Interviewer: The target is a glycosyltransferase family 2 protein from Bacteroides thetaiotaomicron, possibly a single domain of it: MRYVLPKFTFSLCVYFKKSLDSILYQTLLPAEVVLVKDGILTDDLNCIVKEYSQKYPILKVISLPVNQGLGKALNEGLKHCSYDLVARMDTDDIAKPDRFEKQIRVFQEHPELDVVGAWIDEFEETTSNIISTRKLPEVHDDICQFAKKRNPENHPVIMFRKQAVLAAGGYQHFPLFEDYYLWIRMLQNGAKFYNIQESLLYFR

The starting nanobody is: QVQLVESGGGLVQPGGRLRLSCAASGFTSDFLFMQWYRQSPGTERELVAAIIIYFEKTDYGDSVKGRFTISRDNAKTTVYLEMNSLKPEDTATYYCSAVSDLREYWGRGTQVTVSS

The predicted pose of the binder on its target:
Amino acid sequence: MRYVLPKFTFSLCVYFKKSLDSILYQTLLPAEVVLVKDGILTDDLNCIVKEYSQKYPILKVISLPVNQGLGKALNEGLKHCSYDLVARMDTDDIAKPDRFEKQIRVFQEHPELDVVGAWIDEFEETTSNIISTRKLPEVHDDICQFAKKRNPENHPVIMFRKQAVLAAGGYQHFPLFEDYYLWIRMLQNGAKFYNIQESLLYFR
Amino acid sequence: QVQLVESGGGLVQPGGRLRLSCAASGFTSDFLFMQWYRQSPGTERELVAAIIIYFEKTDYGDSVKGRFTISRDNAKTTVYLEMNSLKPEDTATYYCSAVSDLREYWGRGTQVTVSS
């Protein structure tokens, strides 16, 4: 059981619709979608949010009065997550259709895992124009070695156990590295990591 | 034995300055992050400044930008926090923190008091 914790940035309406549709049209549907509005949105974006909220009861909208930065927006979204498995995505990215099914299957087959990531395809203009793939090591021990020097996870494609994140203190204010610092603290707590060795997300 | 030891705290008047030092000893691996945090009684611990070693980048909490500067020595065993234009709201216990070999380490703290 899982849902998406997207962050609102001031993105174009076309990109936002495609992004939101990609998580609503998964082969394994999320039980809950928490959308955090981090500050004031355009009228066009607010209209899209209203339309989707009326159409999709699983969509929960959380409004923050000012833009408070990524770490605080993520923590506020986590407070409103009702289920232990949480998937995260930015509002201008596109999840591949079987992302949640594949990540959930890994958790079901390996219940000792706390974090399941994957690769991402970076694209330009359309998802048919892939300019690179950001690949990461697969298994926990290789992830630990990689983490000593570099961020071992693609944050836009992460799925994790909420309680493992909260036990590490959640996201903390650490601009540009909120996720990397969280992974370090989780690894120190004995959390177990895995990366699926294929791209599950188109990263804009 | 692995240690982070802060020094340089004290009492200073508003508008004054202080320089905090954090001496690191007993570490066998390079640092990934080195940081200063602060905490006043009844509040949460707050990031003041950070050095991300691998990227050679610094970052600051919003309340101290332009007033505080984090740096480290050429031997890379000591981190400094230069605090200028001090305000009463800067009064706190200041903690040094570092990440090395996937572990987070903390010093015991040093008190800074800004008061007339």
């Amino acid at each position: 059981m899982r849902y998406v914790l997207p962050k609102f940035t001031f993105s174009l309406c076309v990109y936002f619709k495609k992004s939101l549709d990609s998580i609503l049209y998964q082969t394994l549907l999320p039980a809950e979608v928490v959308l955090v509005k981090d500050g004031i949105l355009t009228d066009d974006l607010n209209c899209i949010v209203k339309e989707y909220s009326q159409k999709y009861p699983i969509l929960k909208v959380i409004s923050l009065p000012v833009n408070q930065g990524l770490g605080k927006a993520l923590n506020e979204g986590l407070k409103h997550c009702s289920y232990d498995l949480v998937a995260r995505m930015d509002t201008d990215d596109i999840a591949k259709p079987d992302r949640f099914e594949k990540q959930i299957r890994v958790f079901q087959e390996h219940p000792e895992l706390d974090v399941v990531g994957a690769w991402i395809d970076e694209f330009e203009e359309t998802t048919s124009n892939i300019i690179s793939t950001r690949k990461l090591p697969e298994v926990h021990d290789d992830i630990c070695q990689f983490a000593k020097k570099r961020n071992p996870e693609n944050h836009p494609v992460i799925m994790f156990r909420k309680q493992a994140v909260l036990a590490a203190g959640g996201y903390q204010h650490f601009p540009l590295f909120e996720d990397y610092y969280l992974w370090i603290r989780m690894l120190q707590n004995g959390a177990k990591f895995y990366n699926i060795q294929e791209s599950l997300l188109y990263f804009r | 034995q692995v240690q982070l030891v802060e020094s340089g705290g004290g009492l200073v008047q508003p508008g004054g300055r202080l320089r905090l030092s954090c001496a690191a000893s007993g570490f066998t691996s390079d640092f990934l992050f080195m940081q200063w945090y602060r905490q006043s009684p009844g509040t949460e611990r707050e990031l003041v400044a950070a050095i991300i070693i691998y990227f050679e980048k610094t970052d600051y909490g919003d309340s101290v930008k332009g007033r505080f500067t984090i740096s480290r020595d050429n031997a890379k065993t000591t981190v400094y926090l230069e605090m200028n234009s001090l305000k009463p709201e800067d009064t706190a216990t200041y903690y040094c923190s570092a990440v090395s070999d996937l572990r987070e380490y903390w010093g015991r703290g040093t008190q800074v008091t800004v008061s007339s």

Where do they meet?

Designer: At a site formed by the target's helical C144, A147, K148, K149, Y180, Y181, I184, L187 and Q188, and loop residues R150 and F174 through F177. Numbering is sequential along each chain; here, residues numbered 144 and above are the target's, and lower ones the binder's. All structures and binding outcomes are computed estimates, never measured. Each round is compared with the template, the best design so far.

Interviewer: Round one changes CDR3: V to L at position 99 and D to L at position 101. V99 touches I184, and D101 forms a salt bridge with K148. What happens?

Designer: Predicted binding is weaker. The variant has no reliable placement, so its contacts cannot tell us why.

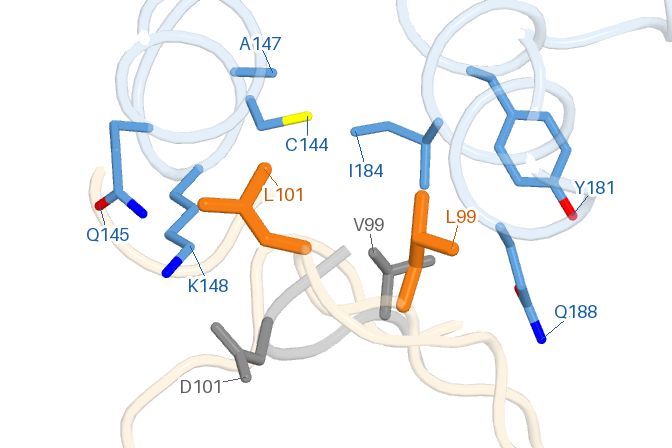
Positions 99 (V to L) and 101 (D to L) are overlaid on the template's pose near I184 and K148, with old side chains gray, new ones orange and target residues blue. In every panel, a dashed line is a polar contact in that particular model; the text follows the consensus of the predictions, so the two can differ.

Interviewer: Round two moves to CDR1: L to F at position 32, which contacts Y180 and I184, and Q to S at position 35, which contacts F174.

Designer: The modelled interaction gets weaker, again with an uncertain pose. Phenylalanine may be too bulky, though either mutation could be responsible.

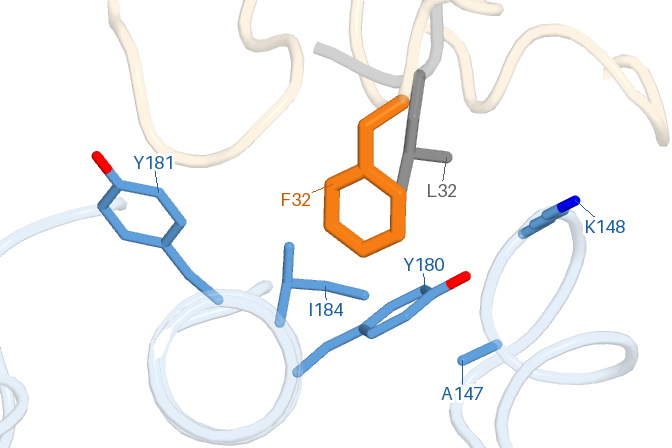
L to F at position 32 is shown near Y180 and I184.

Interviewer: Round three pairs D to L at position 101, the K148 salt bridge, with L to V at position 102, which lies against C144, A147, K148 and L187.

Designer: Predicted binding is much stronger, and this becomes the template. The pose shifts: L101 meets K148 and L187, while V102 only grazes Q188. L32 trades Y180 for K148, I52 gains Y180, F33 loses F174, and F55 moves from F177 to K149. Leucine 101 seems to take over the hydrophobic patch that 102 vacates, lysine's long carbon chain included. Given round one, its value probably depends on its neighbours.

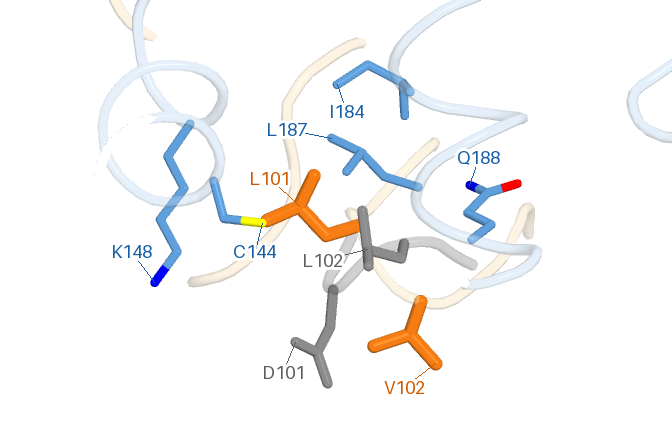
D to L at position 101 and L to V at position 102 appear near K148, L187 and Q188, with the old binder overlaid on the new pose.

Interviewer: Round four brings D to P at position 30, which has no consistent contact, and L to A at position 32, now against K148 and I184.

Designer: The modelled interaction gets stronger, so both carry forward. P30 reaches K148, and A32 just brushes A147, K148, Y180 and I184. The F55 contact with K149 and the close packing of E104 against Y181 disappear. Alanine may relieve crowding, or proline may steady the loop.

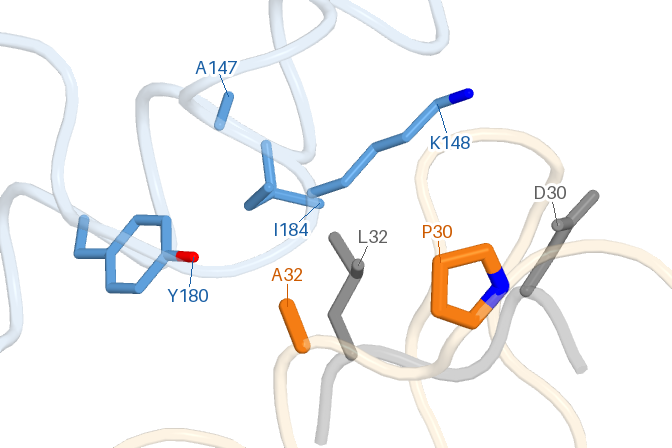
D to P at position 30 and L to A at position 32 are drawn beside A147, K148, Y180 and I184.

Interviewer: What about round five, A to Y at position 32, that lightly touching alanine, and Y to E at position 54, a CDR2 residue resting against K149?

Designer: Predicted binding is far weaker. Y32 contacts K148 and I184, but P30 loses K148, and L101 loses C144 and K148. The ring probably crowds them out. E54 only skims the two lysines, despite its complementary charge.

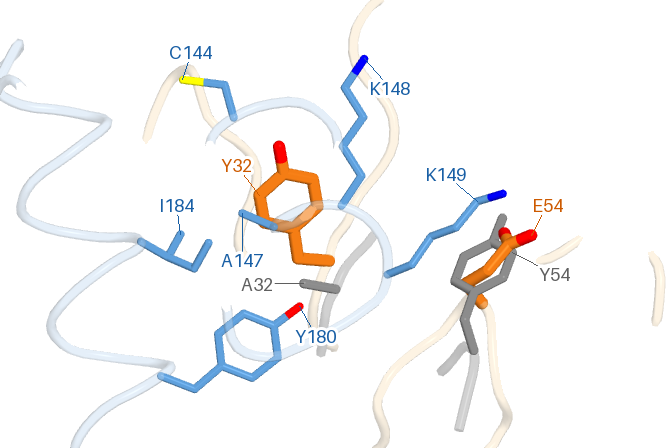
A to Y at position 32 and Y to E at position 54 are shown with K148, K149 and I184.

Interviewer: Round six tries Y to S at position 54, the K149 contact, and D to H at position 59, which touches P175, L176 and F177.

Designer: The modelled interaction gets much weaker. S54 still meets K149 and even hydrogen-bonds to its backbone, while H59 retains only P175. A new hydrogen bond perhaps cannot repay the lost ring and loop contacts.

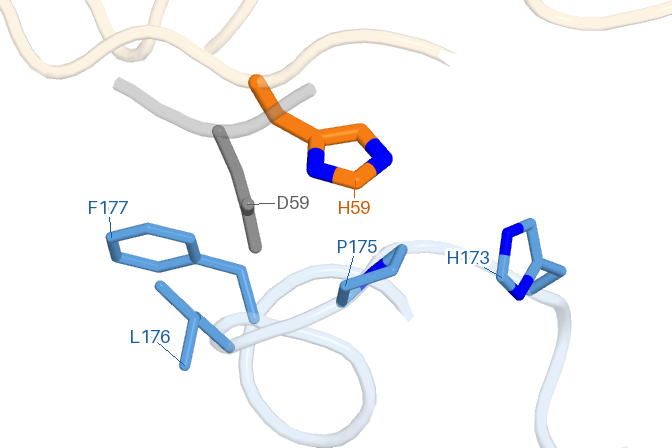
D to H at position 59 appears beside P175, L176 and F177.

Interviewer: In round seven it is F to E at position 31, marginally touching K148, and F to Y at position 55, against R150.

Designer: Predicted binding comes out weaker. Both new residues keep the same partners, so the contacts leave this unexplained.

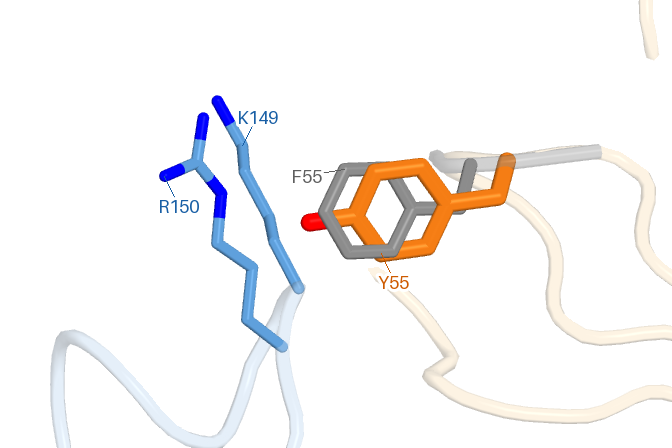
F to Y at position 55 is drawn near K149 and R150.

Interviewer: Round eight combines A to F at position 32, in light contact around K148 and I184, with Q to S at position 35, against F174.

Designer: Here the modelled interaction gets far weaker. F32 meets A147, K148 and I184, and S35 hardly reaches F174. P30 and L101 lose the same contacts as with tyrosine 32, which again suggests crowding by a ring.

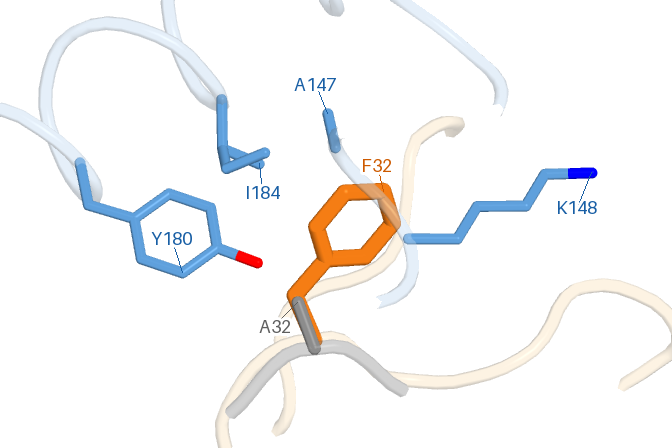
A to F at position 32 is shown among A147, K148, Y180 and I184.

Interviewer: Round nine has I to L at position 52, touching F177 and Y180, and D to F at position 59, along P175 to F177.

Designer: Predicted binding is about the same, and the template stays. L52 keeps both aromatic partners. F59 holds only P175, a loss perhaps offset by added contacts from A32, F33 and L101. Histidine lost the same contacts, so round six may owe more to position 54.

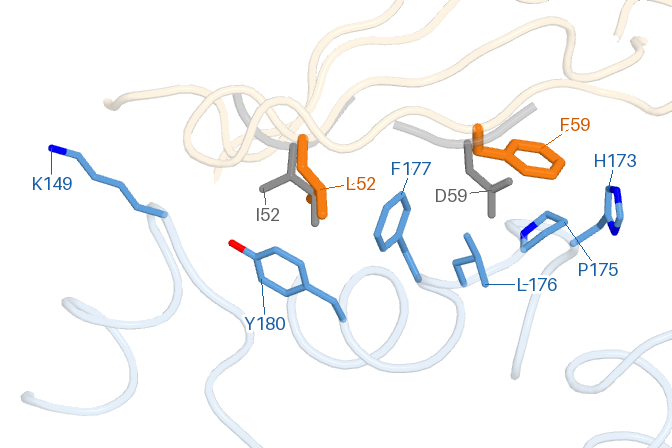
I to L at position 52 and D to F at position 59 appear with P175, F177 and Y180.

Interviewer: And round ten? P to Q at position 30, against K148, and F to V at position 33, amid F174, F177, Y180 and Y181.

Designer: The modelled interaction gets much weaker, with no dependable pose. Valine may be too short for that aromatic cluster, though losing proline could matter too.

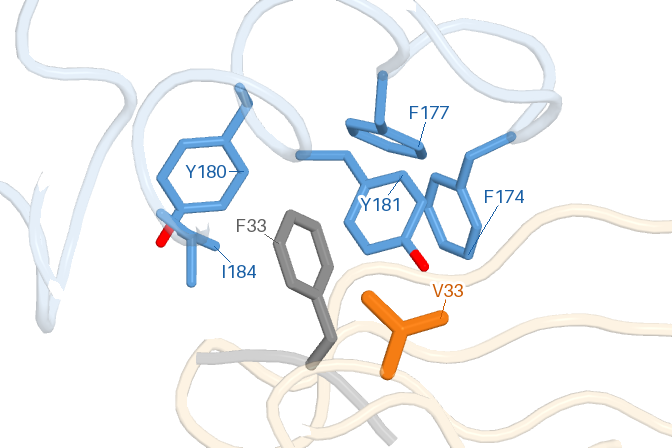
F to V at position 33 is drawn with F174, F177, Y180 and Y181.

Interviewer: Round eleven makes D to V at position 59, beside P175 to F177, and S to L at position 100, whose backbone hydrogen-bonds to Q188.

Designer: Predicted binding is far weaker. The binder's placement is uncertain, leaving the cause open.

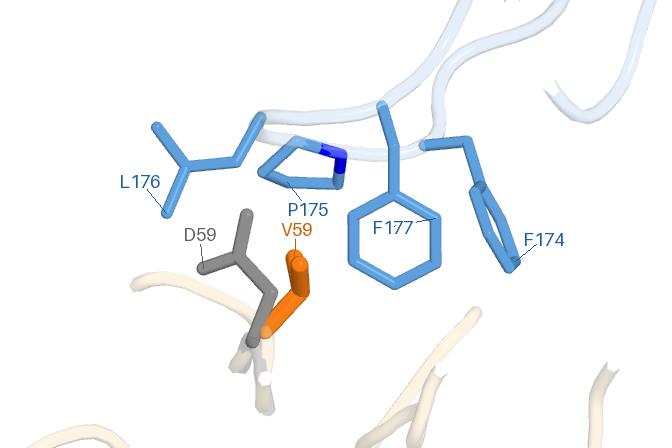
D to V at position 59 is overlaid on the template's pose near P175, L176 and F177.

Interviewer: Round twelve tests F to Y at position 31, which grazes K148, and S to E at position 100, the backbone link to Q188.

Designer: The modelled interaction again gets much weaker, without a trustworthy pose. Both this round and the previous one enlarge residue 100, so the loop may need something small there.

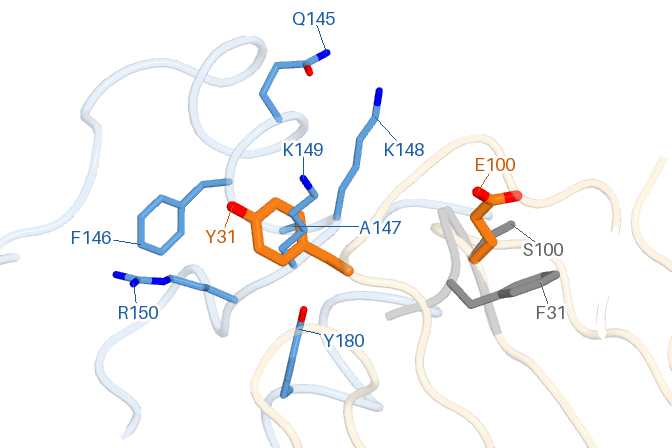
F to Y at position 31 and S to E at position 100 are overlaid on the template's pose, with A147, K148 and K149 drawn.

Interviewer: Round thirteen takes F to M at position 33, in the aromatic cluster, and E to D at position 104, hydrogen-bonded to Y181.

Designer: Predicted binding is stronger, giving a new template. M33 keeps F177 and Y181, and D104 hydrogen-bonds to both Y181 and Q188. A32 gains K148, V99 gains I184, and L101 trades L187 for A147, while P30 and Q35 lose their contacts with K148 and F174. Flexible methionine and shorter aspartate may let the loops settle better, but their contributions cannot be separated.

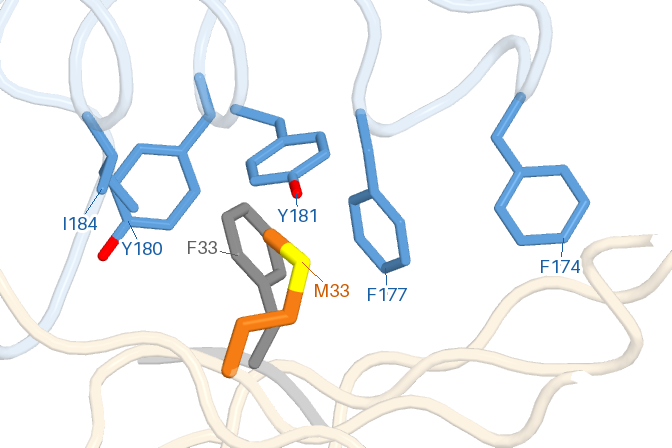
F to M at position 33 is shown with F174, F177, Y180 and Y181.

Interviewer: Round fourteen uses F to N at position 55, against K149 and R150, and S to T at position 100, bonded to Q188.

Designer: The modelled interaction gets weaker. T100 keeps the backbone bond, but N55 has no lasting contact. Hydrogen bonds from D59 to the L176 backbone and from D104 to Y181 also go. Asparagine probably cannot cover those long side chains as a ring does.

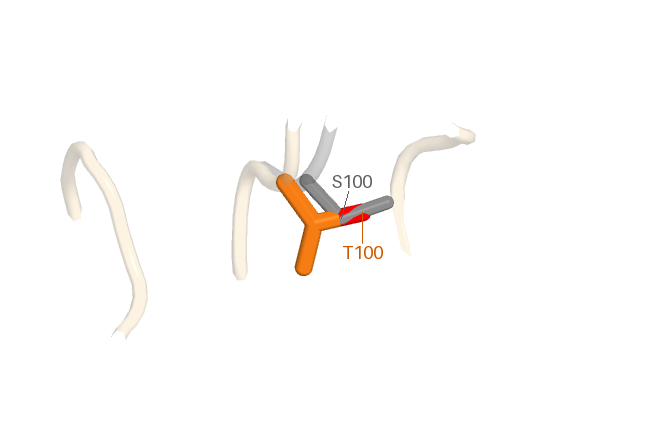
S to T at position 100 is shown with no target residue close enough to draw.

Interviewer: Round fifteen tries I to L at position 52, against F177 and Y180, and T to I at position 58, brushing L176 and F177.

Designer: Predicted binding is essentially unchanged, so neither is kept. Both retain their partners, suggesting that 52 accepts either isomer and 58 is peripheral.

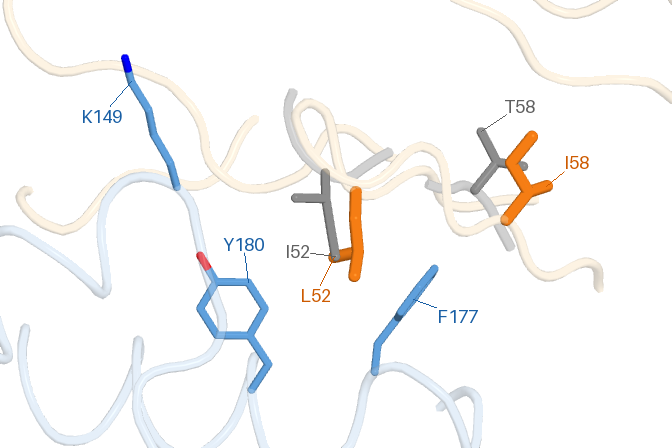
I to L at position 52 and T to I at position 58 appear with F177 and Y180.

Interviewer: Round sixteen pairs F to Y at position 31, just reaching K148, with V to I at position 99, against Y181 and I184.

Designer: The modelled interaction gets weaker. Both keep their partners, but A32 loses K148 and M33 loses Y181. The larger residue at 99 may nudge CDR1 aside.

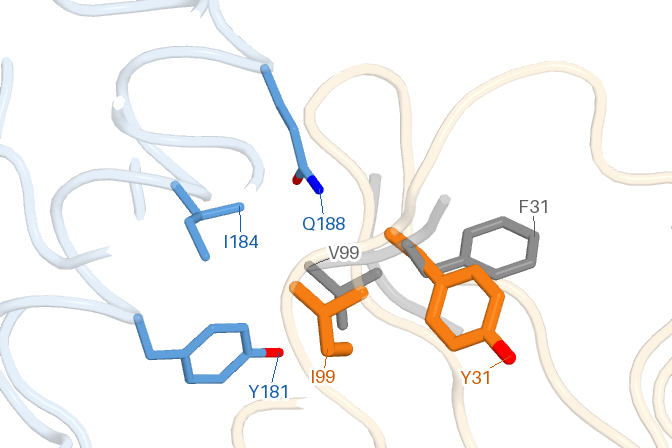
F to Y at position 31 and V to I at position 99 are shown, with Y181, I184 and Q188 drawn.

Interviewer: Which design stands best overall?

Designer: Round thirteen's, with a confidently modelled interface and much stronger predicted binding than the start. It carries P30, A32, M33, L101, V102 and D104: QVQLVESGGGLVQPGGRLRLSCAASGFTSPFAMMQWYRQSPGTERELVAAIIIYFEKTDYGDSVKGRFTISRDNAKTTVYLEMNSLKPEDTATYYCSAVSLVRDYWGRGTQVTVSS

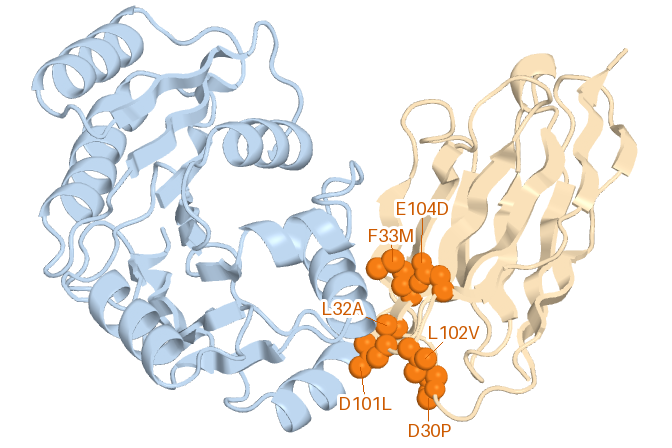
The final complex has the target pale blue, the binder pale orange and changed side chains as orange spheres.

Interviewer: What does this target want from a binder?

Designer: The predictions favor hydrophobic side chains of the right size. Leucine 101, paired with valine 102, covers C144, A147, K148 and I184, leaving room for only a small residue at 32. The target's aromatic cluster, with nearby I184, takes M33, V99, L47, A50, and isoleucine or leucine at 52. Rings at 54 and 55 lie along K149 and R150. Hydrogen bonds come from D104 to Y181 and Q188, the S100 backbone to Q188, and D59 to the L176 backbone.

The predictions disfavor rings at 32, larger residues at 99 or 100, and replacing F31, Y54 or F55. Glutamates near the lysines bring no predicted gain. Since every mutation comes with a partner, these single-position preferences remain inferences.